# Fitting an antibody to a HicA toxin

Our target was a bacterial addiction module toxin of the HicA family. The site was a mostly helical surface near its C-terminus, where acidic and hydrophobic side chains lay side by side.

The target: MKPKKVIKVLERNGFIVHHTTGSHYILKKEKLRVTILYHNKDLKPGTLASIIKQAGLTVDEFLDLL

The starting antibody Fv: VH: QVQLVQSGAEVKKPGSSVKVSCKASGGTYSSYFFSWVRQAPGQGLEYLGWIYLTTGETKYNEKFKGRVTITADKSTSTAYMELSSLRSEDTAVYYCARNAREYDGFGGTFAYWGQGTMVTVSS VL: DVVMTQSPLSLPVTLGQPASISCRSSQSLVHLFGLQELYWFQQRPGQSPRRLIYKASNRDSGVPDRFSGSGSGTDFTLKISRVEAEDVGVYYCMQRAKNPRTFGQGTKLEIK

Structure prediction before any mutation:
Amino acid sequence: MKPKKVIKVLERNGFIVHHTTGSHYILKKEKLRVTILYHNKDLKPGTLASIIKQAGLTVDEFLDLL
Amino acid sequence: QVQLVQSGAEVKKPGSSVKVSCKASGGTYSSYFFSWVRQAPGQGLEYLGWIYLTTGETKYNEKFKGRVTITADKSTSTAYMELSSLRSEDTAVYYCARNAREYDGFGGTFAYWGQGTMVTVSS
Amino acid sequence: DVVMTQSPLSLPVTLGQPASISCRSSQSLVHLFGLQELYWFQQRPGQSPRRLIYKASNRDSGVPDRFSGSGSGTDFTLKISRVEAEDVGVYYCMQRAKNPRTFGQGTKLEIK
């Protein structure tokens, strides 16, 4: 799963790309903050799981939003 | 404790529409998925679709696409299912269900169920 | 659509004896992170469905430990170690691995 697709799912979940710093996208929703390194490679499972947790989502919720 | 309370039974004519409500109480109102399922008399369960309360995003069973519309009112924690162009085979009990957010983060779907709403379609 | 096939469809059981219900899917129910997207529900006469098992083997809060789920891929089993009178009803499996979510036909458990 590539960062671009994950960012798209988070935007559908009400996150806004607040700013970027280098290759890092900073997404915010209310008090939640998610930082994603943007590249064209698939995210490692551990990194994807961490992003989902930072977004305040369960894995089930993230999977339904795909 | 989460409770899902649905609107009352309805009798409808073929060709009309029905809108069933499902109000959640006793829990948080945002970040949840509401799903709709129906059960014809003496038959099994059939999935209709879901709505994600946070954004209003929906996903439907393609069998019902074009006839089913699922909406929500975030301020009242209420989900709605509207089925149009009713036929006699749409006679069923319509259930809403909601996902859970358990301590382990893997609470799954269909954790809480409403009491059901009987919709009878007859001429 | 993923077809969910339950066996048996009718299950008469003597009180205190074990019961076993099979559920087979036409496709693998393994999702991201190795999750087994298979759920079990109980519907007592005249009541709404109640979830018993989520993700193939996880028992819901308040569900007696005589209920257990097992299996992986396409073959899943719900077991009741000792059937009680309150267990009468229809049991459904459901898959969440593919859209639309689909249910098995149901297994009617009765006391003989």

Numbering runs sequentially along each chain; residues marked VH or VL are the antibody's, and the rest are the target's. Nothing was measured at the bench: all structures and outcomes were computed.

Let's get our bearings. At the start, antibody arginines and a lysine faced the acidic Asp60, Glu61 and Asp64. CDR-L1 covered a hydrophobic patch around Leu48 and Leu63, while CDR-H2 reached Arg12 and Asn13. Each candidate was built on the best design so far.

## Candidate 1

We began with VH Phe33→Tyr, VH Arg101→Lys and VL Arg96→Gln, which the calculation strongly disfavored. VH Phe33 had rested against Glu61, Asp64 and Leu65. VH Arg101 had formed a salt bridge with Glu61, as had VL Arg96 with Asp60 and Asp64. Disturbing those charge pairs may have hurt, but no reliable pose emerged, and we could not single out a mutation.

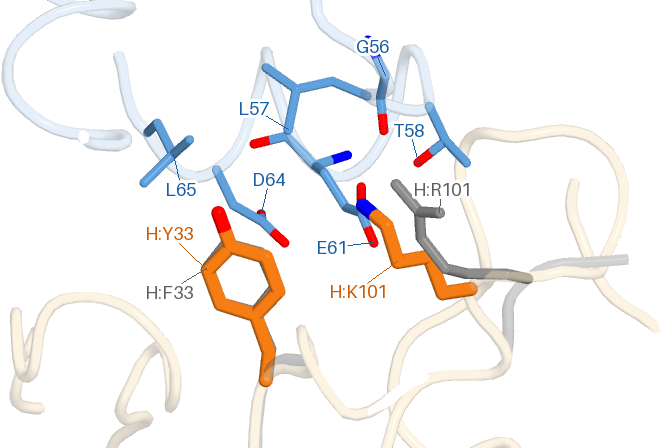
VH Phe33→Tyr and VH Arg101→Lys overlaid on the earlier pose near Glu61 and Asp64, with old side chains gray, new ones orange and target residues blue. The close-ups each come from a single predicted structure, whose polar contacts are dashed; the description keeps to bonds found in a majority of the models.

## Candidate 2

VL Phe33→Ile was predicted to diminish binding. This CDR-L1 ring had lain across Pro45, Leu48, Ala49, Ile52 and Val59. Isoleucine was perhaps too small to span that surface, although the candidate could not be placed with confidence.

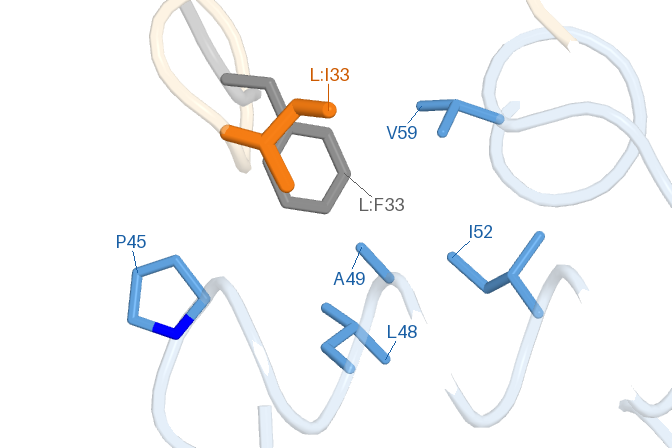
VL Phe33→Ile beside Pro45, Leu48 and Ile52.

## Candidate 3

Together, VH Tyr52→Asn, VH Glu57→Ala, VH Tyr103→Pro and VL His31→Asn left predicted binding about the same. Contacts with Asn13, Arg12 and Leu63 faded. Meanwhile, VH Trp50 met Leu65, and hydrogen bonds formed to the backbones of Asp60 and Leu66, possibly compensating.

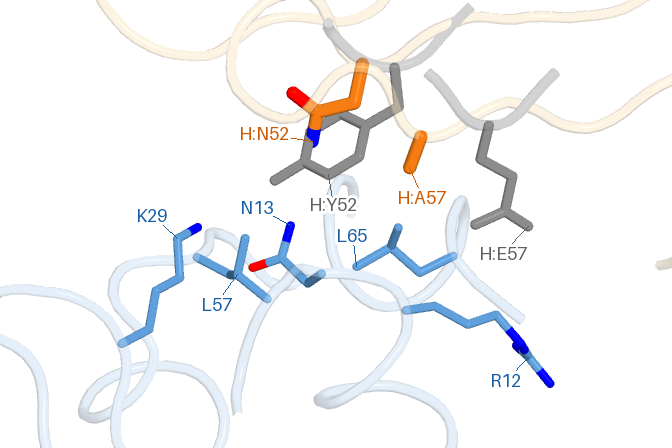
VH Tyr52→Asn and VH Glu57→Ala near Arg12 and Asn13.

## Candidate 4

Next came VH Phe33→Ile, VH Tyr52→Met and VL Arg96→Tyr, which roughly matched the start in silico. Isoleucine still touched Glu61 and Asp64, while methionine gave up Asn13 and lay against Glu61 and Leu65. The new tyrosine hydrogen-bonded to Asp64, so in this combination the salt bridges of VL Arg96 appeared replaceable.

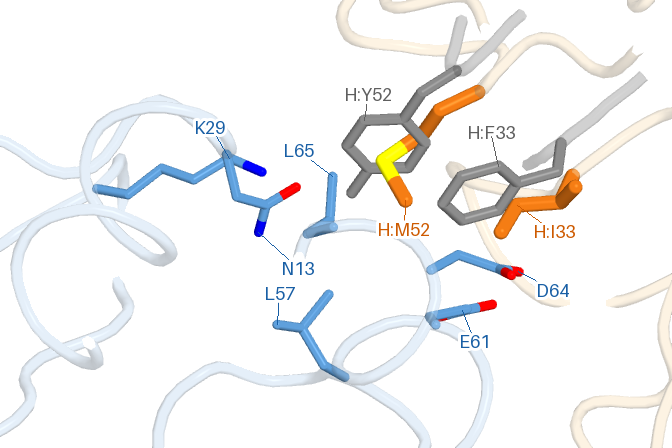
VH Tyr52→Met and VH Phe33→Ile around Glu61, Asp64 and Leu65.

## Candidate 5

The calculation was indifferent to VH Phe106→Val. Valine lost the ring's contact with Val59, suggesting that this CDR-H3 contact contributed little.

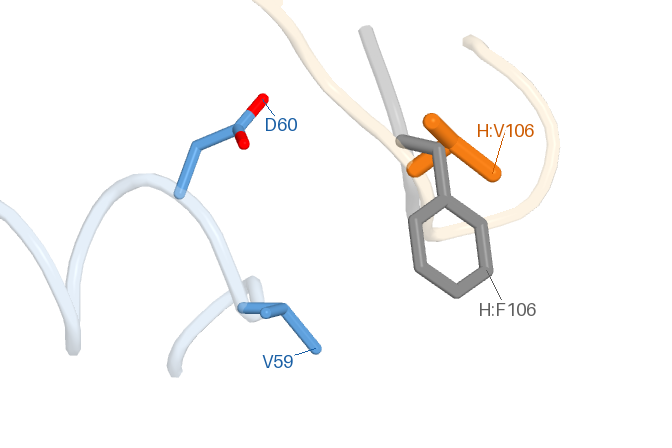
VH Phe106→Val near Val59 and Asp60.

## Candidate 6

VH Phe33→Thr was predicted neither to stabilize nor to destabilize the complex. Where the ring had covered Glu61, Asp64 and Leu65, threonine only grazed Asp64. Notice that a well-packed residue could still be dispensable.

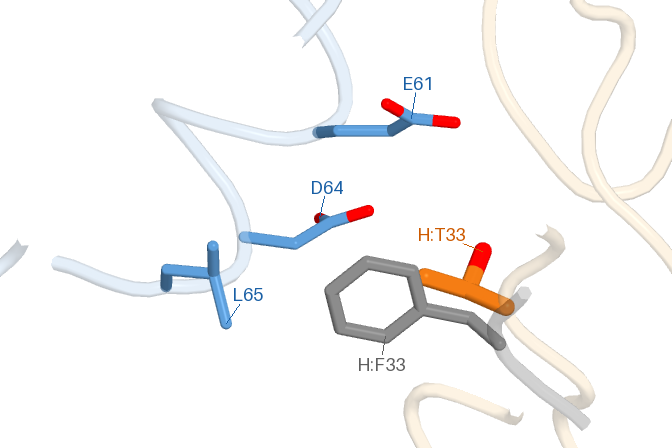
VH Phe33→Thr beside Glu61, Asp64 and Leu65.

## Candidate 7

With VH Tyr32→Asn, VH Tyr52→Asn, VH Tyr103→Pro and VL His31→Asn, predicted binding hardly moved. The hydrogen bond to Asn13 disappeared and contact with Leu63 loosened. Perhaps in compensation, VH Ser31 hydrogen-bonded to Glu61, and VH Thr109 and VL Tyr39 to Asp60. The start remained the best design so far.

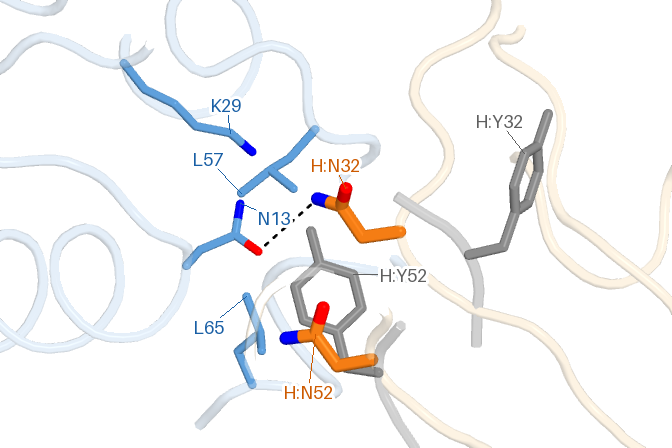
VH Tyr52→Asn and VH Tyr32→Asn with Asn13, Leu57 and Leu65.

## Candidate 8

VH Glu57→Tyr was predicted to boost binding greatly. In CDR-H2, glutamate had formed a salt bridge with Arg12; tyrosine both lay against that arginine and hydrogen-bonded to it. VH Thr55 also gained a hydrogen bond to the Arg12 backbone, and VH Trp50 settled against Leu65.

Why might a neutral ring beat an opposite charge? Salt bridges pay a price for shedding water, and tyrosine probably paid less while covering more of the arginine. This became the best design so far.

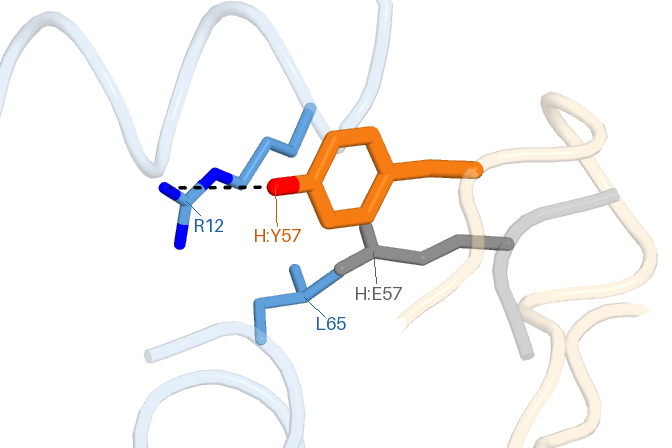
VH Glu57→Tyr with Arg12 and Leu65.

## Candidate 9

The combination of VH Ser31→Thr, VH Tyr32→Leu, VH Thr54→Gln and VL Glu37→Gln outperformed candidate 8 in silico. VH Thr31 pressed against Glu61, which serine had only brushed, and VH Gln54 reached Lys29 with a new hydrogen bond. VL Gln37 removed a negative charge beside Asp60, plausibly easing repulsion, while VH Leu32 made no lasting contact. We could not divide the credit, and all four mutations were carried forward.

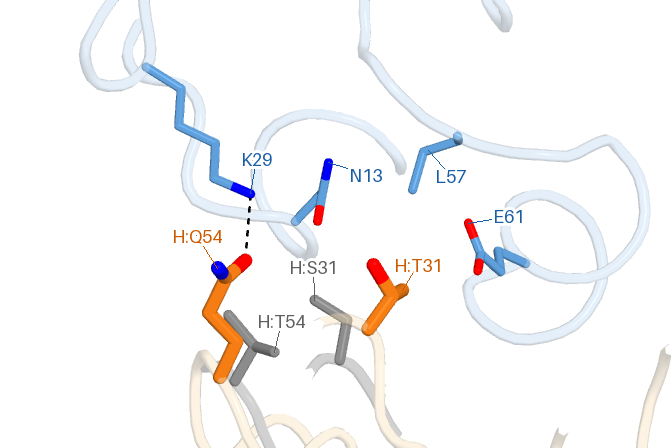
VH Thr54→Gln and VH Ser31→Thr near Lys29 and Glu61.

## Candidate 10

VH Phe106→Leu, VL Val30→Leu and VL Arg101→Lys came out about level in the calculation and were not kept. The first two positions had no stable contact before or after. Lysine retained the positive charge but lost the salt bridge to Asp64, apparently at little cost.

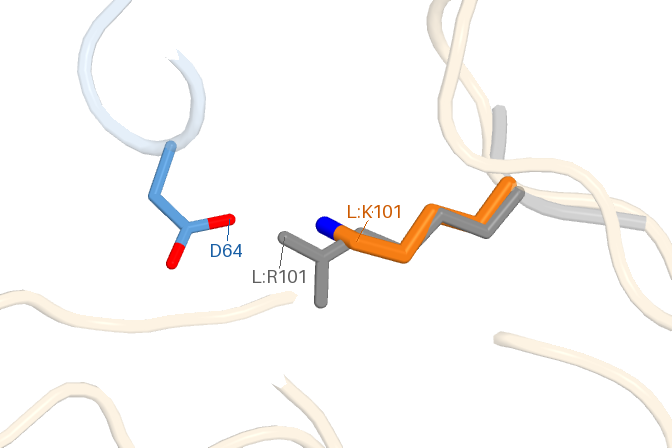
VL Arg101→Lys beside Asp64.

## Candidate 11

VH Tyr103→Pro, VH Phe110→Leu and VL Leu32→Ile were together predicted to stabilize the complex. Neither VH position touched the target steadily, and VL Ile32 kept Leu48, Phe62 and Leu63 while losing Met1. VH Thr31 took over hydrogen bonding to Glu61 from VH Tyr29.

The contacts did not really explain the gain. Proline may have stiffened CDR-H3, but it had also appeared in candidates 3 and 7 without net benefit. All three mutations joined the best design so far.

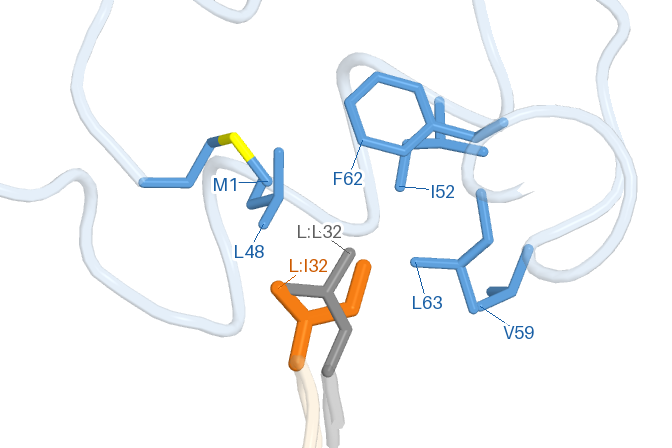
VL Leu32→Ile among Leu48, Phe62 and Leu63.

## Candidate 12

Predicted binding was essentially unchanged by VL Tyr39→Ser, which was left behind. Tyrosine had only skimmed Asp60, and serine made no lasting contact. Elsewhere, added packing may have offset the loss of the salt bridge between VL Arg101 and Asp64.

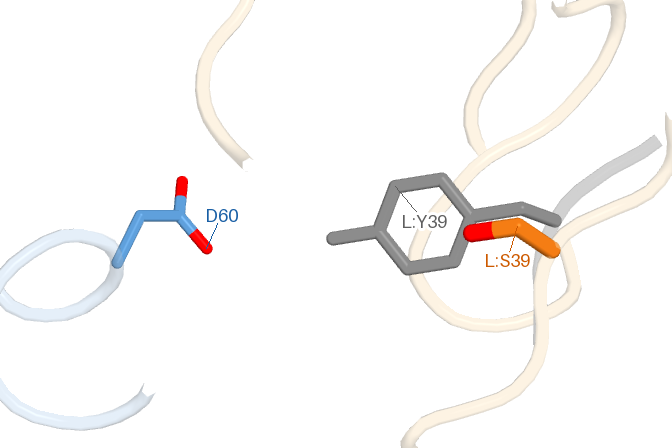
VL Tyr39→Ser near Asp60.

## Candidate 13

VH Tyr52→Phe, VH Gln54→Lys and VH Asn99→Gln were predicted to destabilize the complex severely. Phenylalanine preserved the packing but had no hydroxyl to bond with Asn13. Lysine replaced the hydrogen bond to Lys29 with a like charge, while VH Gln99 stayed marginal. VH Thr31 also let go of Glu61. Repulsion and lost hydrogen bonds were plausible causes, though neither was tested alone.

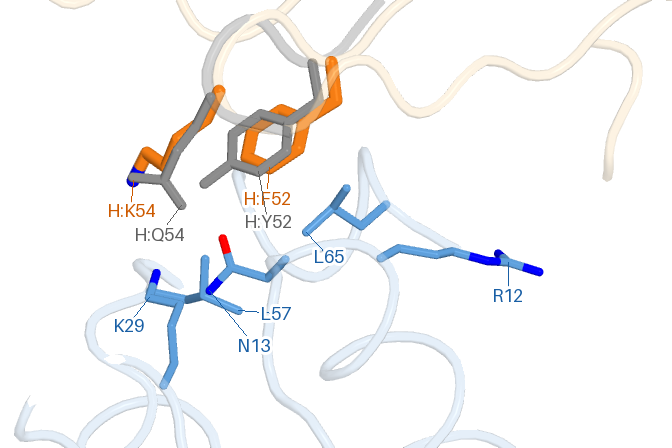
VH Tyr52→Phe and VH Gln54→Lys near Asn13 and Lys29.

## Candidate 14

VH Thr31→Arg roughly tied with candidate 11 in silico and was not adopted. Arginine turned a hydrogen bond with Glu61 into a salt bridge and bonded to the Gly56 backbone. However, VH Arg101 lost its own bond to Gly56, so this looked more like a trade than an addition.

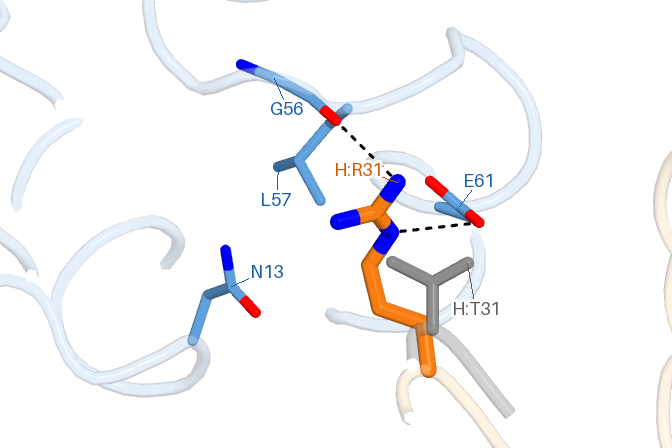
VH Thr31→Arg beside Gly56 and Glu61.

## Candidate 15

The set of VH Thr31→Ser, VH Tyr57→Ala, VL His31→Asn and VL Gln37→Glu was disfavored by the calculation. Alanine still touched Arg12 but lost the hydrogen bond, serine scarcely reached Glu61, and asparagine only brushed Leu63. Glutamate restored a negative charge near the acidic surface. Losing the tyrosine fitted the lesson of candidate 8, though any of these could have contributed.

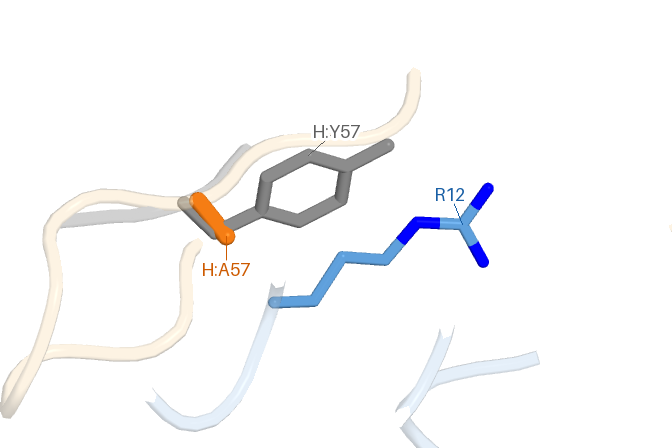
VH Tyr57→Ala beside Arg12.

## Candidate 16

On its own, VL His31→Asp underperformed in silico. Aspartate kept the contact with Leu63, but look at its neighbors: VL Ile32 lost Leu48 and Phe62, and VL Phe33 lost Pro45. Similarly sized asparagine had been tolerated in candidates 3 and 7, so the charge probably unsettled this hydrophobic stretch.

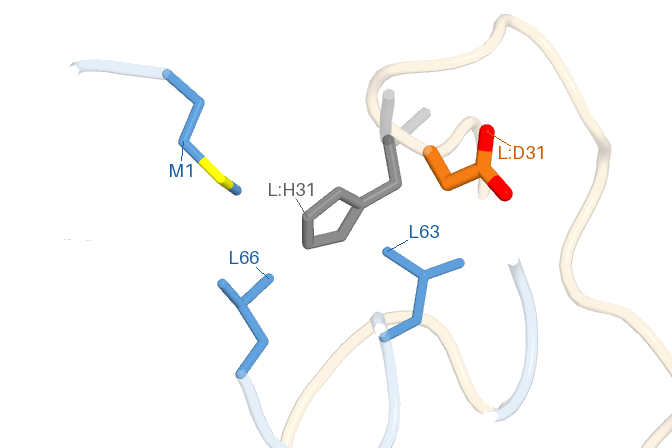
VL His31→Asp with Met1, Leu63 and Leu66.

## Candidate 17

VL Ile32→Val made no clear difference to predicted binding. Valine kept Leu48 and Leu63 and exchanged Phe62 for Met1, suggesting that the patch could accommodate a smaller aliphatic side chain here.

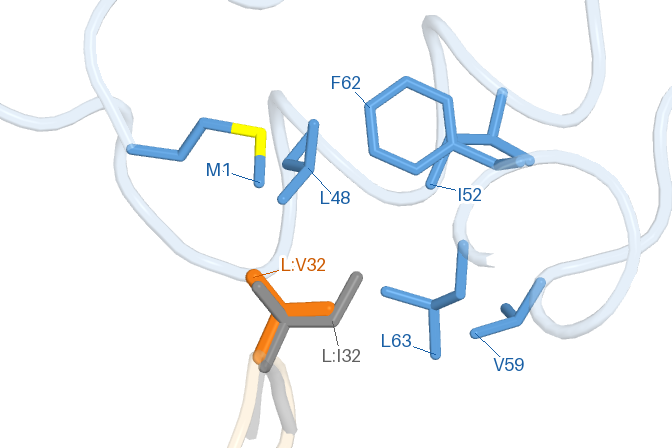
VL Ile32→Val among Met1, Leu48, Phe62 and Leu63.

## What this target wanted

Candidate 11 was the best design overall, far outperforming the start in silico. It carried the mutations of candidates 8, 9 and 11.

Its sequence: VH: QVQLVQSGAEVKKPGSSVKVSCKASGGTYSTLFFSWVRQAPGQGLEYLGWIYLQTGYTKYNEKFKGRVTITADKSTSTAYMELSSLRSEDTAVYYCARNAREPDGFGGTLAYWGQGTMVTVSS VL: DVVMTQSPLSLPVTLGQPASISCRSSQSLVHIFGLQQLYWFQQRPGQSPRRLIYKASNRDSGVPDRFSGSGSGTDFTLKISRVEAEDVGVYYCMQRAKNPRTFGQGTKLEIK

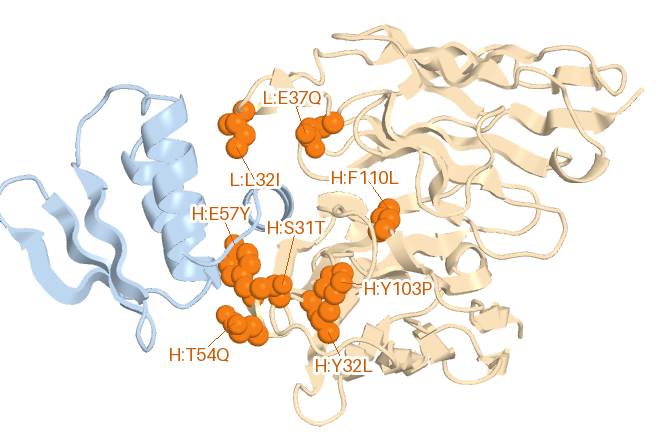
The whole final complex, with the target pale blue, the antibody pale orange and side chains that differ from the start as orange spheres.

So what should we take away? The clearest predicted preference was for tyrosine at VH 57, offering Arg12 both a ring and a hydrogen bond. On the hydrophobic patch, the predictions favored phenylalanine at VL 33, supported by an aliphatic residue at VL 32 and histidine at VL 31. As a group, they also favored threonine at VH 31 against Glu61, glutamine at VH 54 facing Lys29, and neutral glutamine at VL 37.

In the final model, VH Arg101, VL Lys55, VL Arg96 and VL Arg101 paired with the target's acidic stretch, and VH Tyr52 hydrogen-bonded to Asn13, although several of these contacts had seemed replaceable. The rings at VH 33 and VH 106 appeared optional.

The predictions argued against trading the VL 33 ring for isoleucine or putting an acid at VL 31. Less directly, they warned against placing a positive charge beside Lys29 or a negative one beside Asp60, and against replacing VH Arg101 and VL Arg96 together.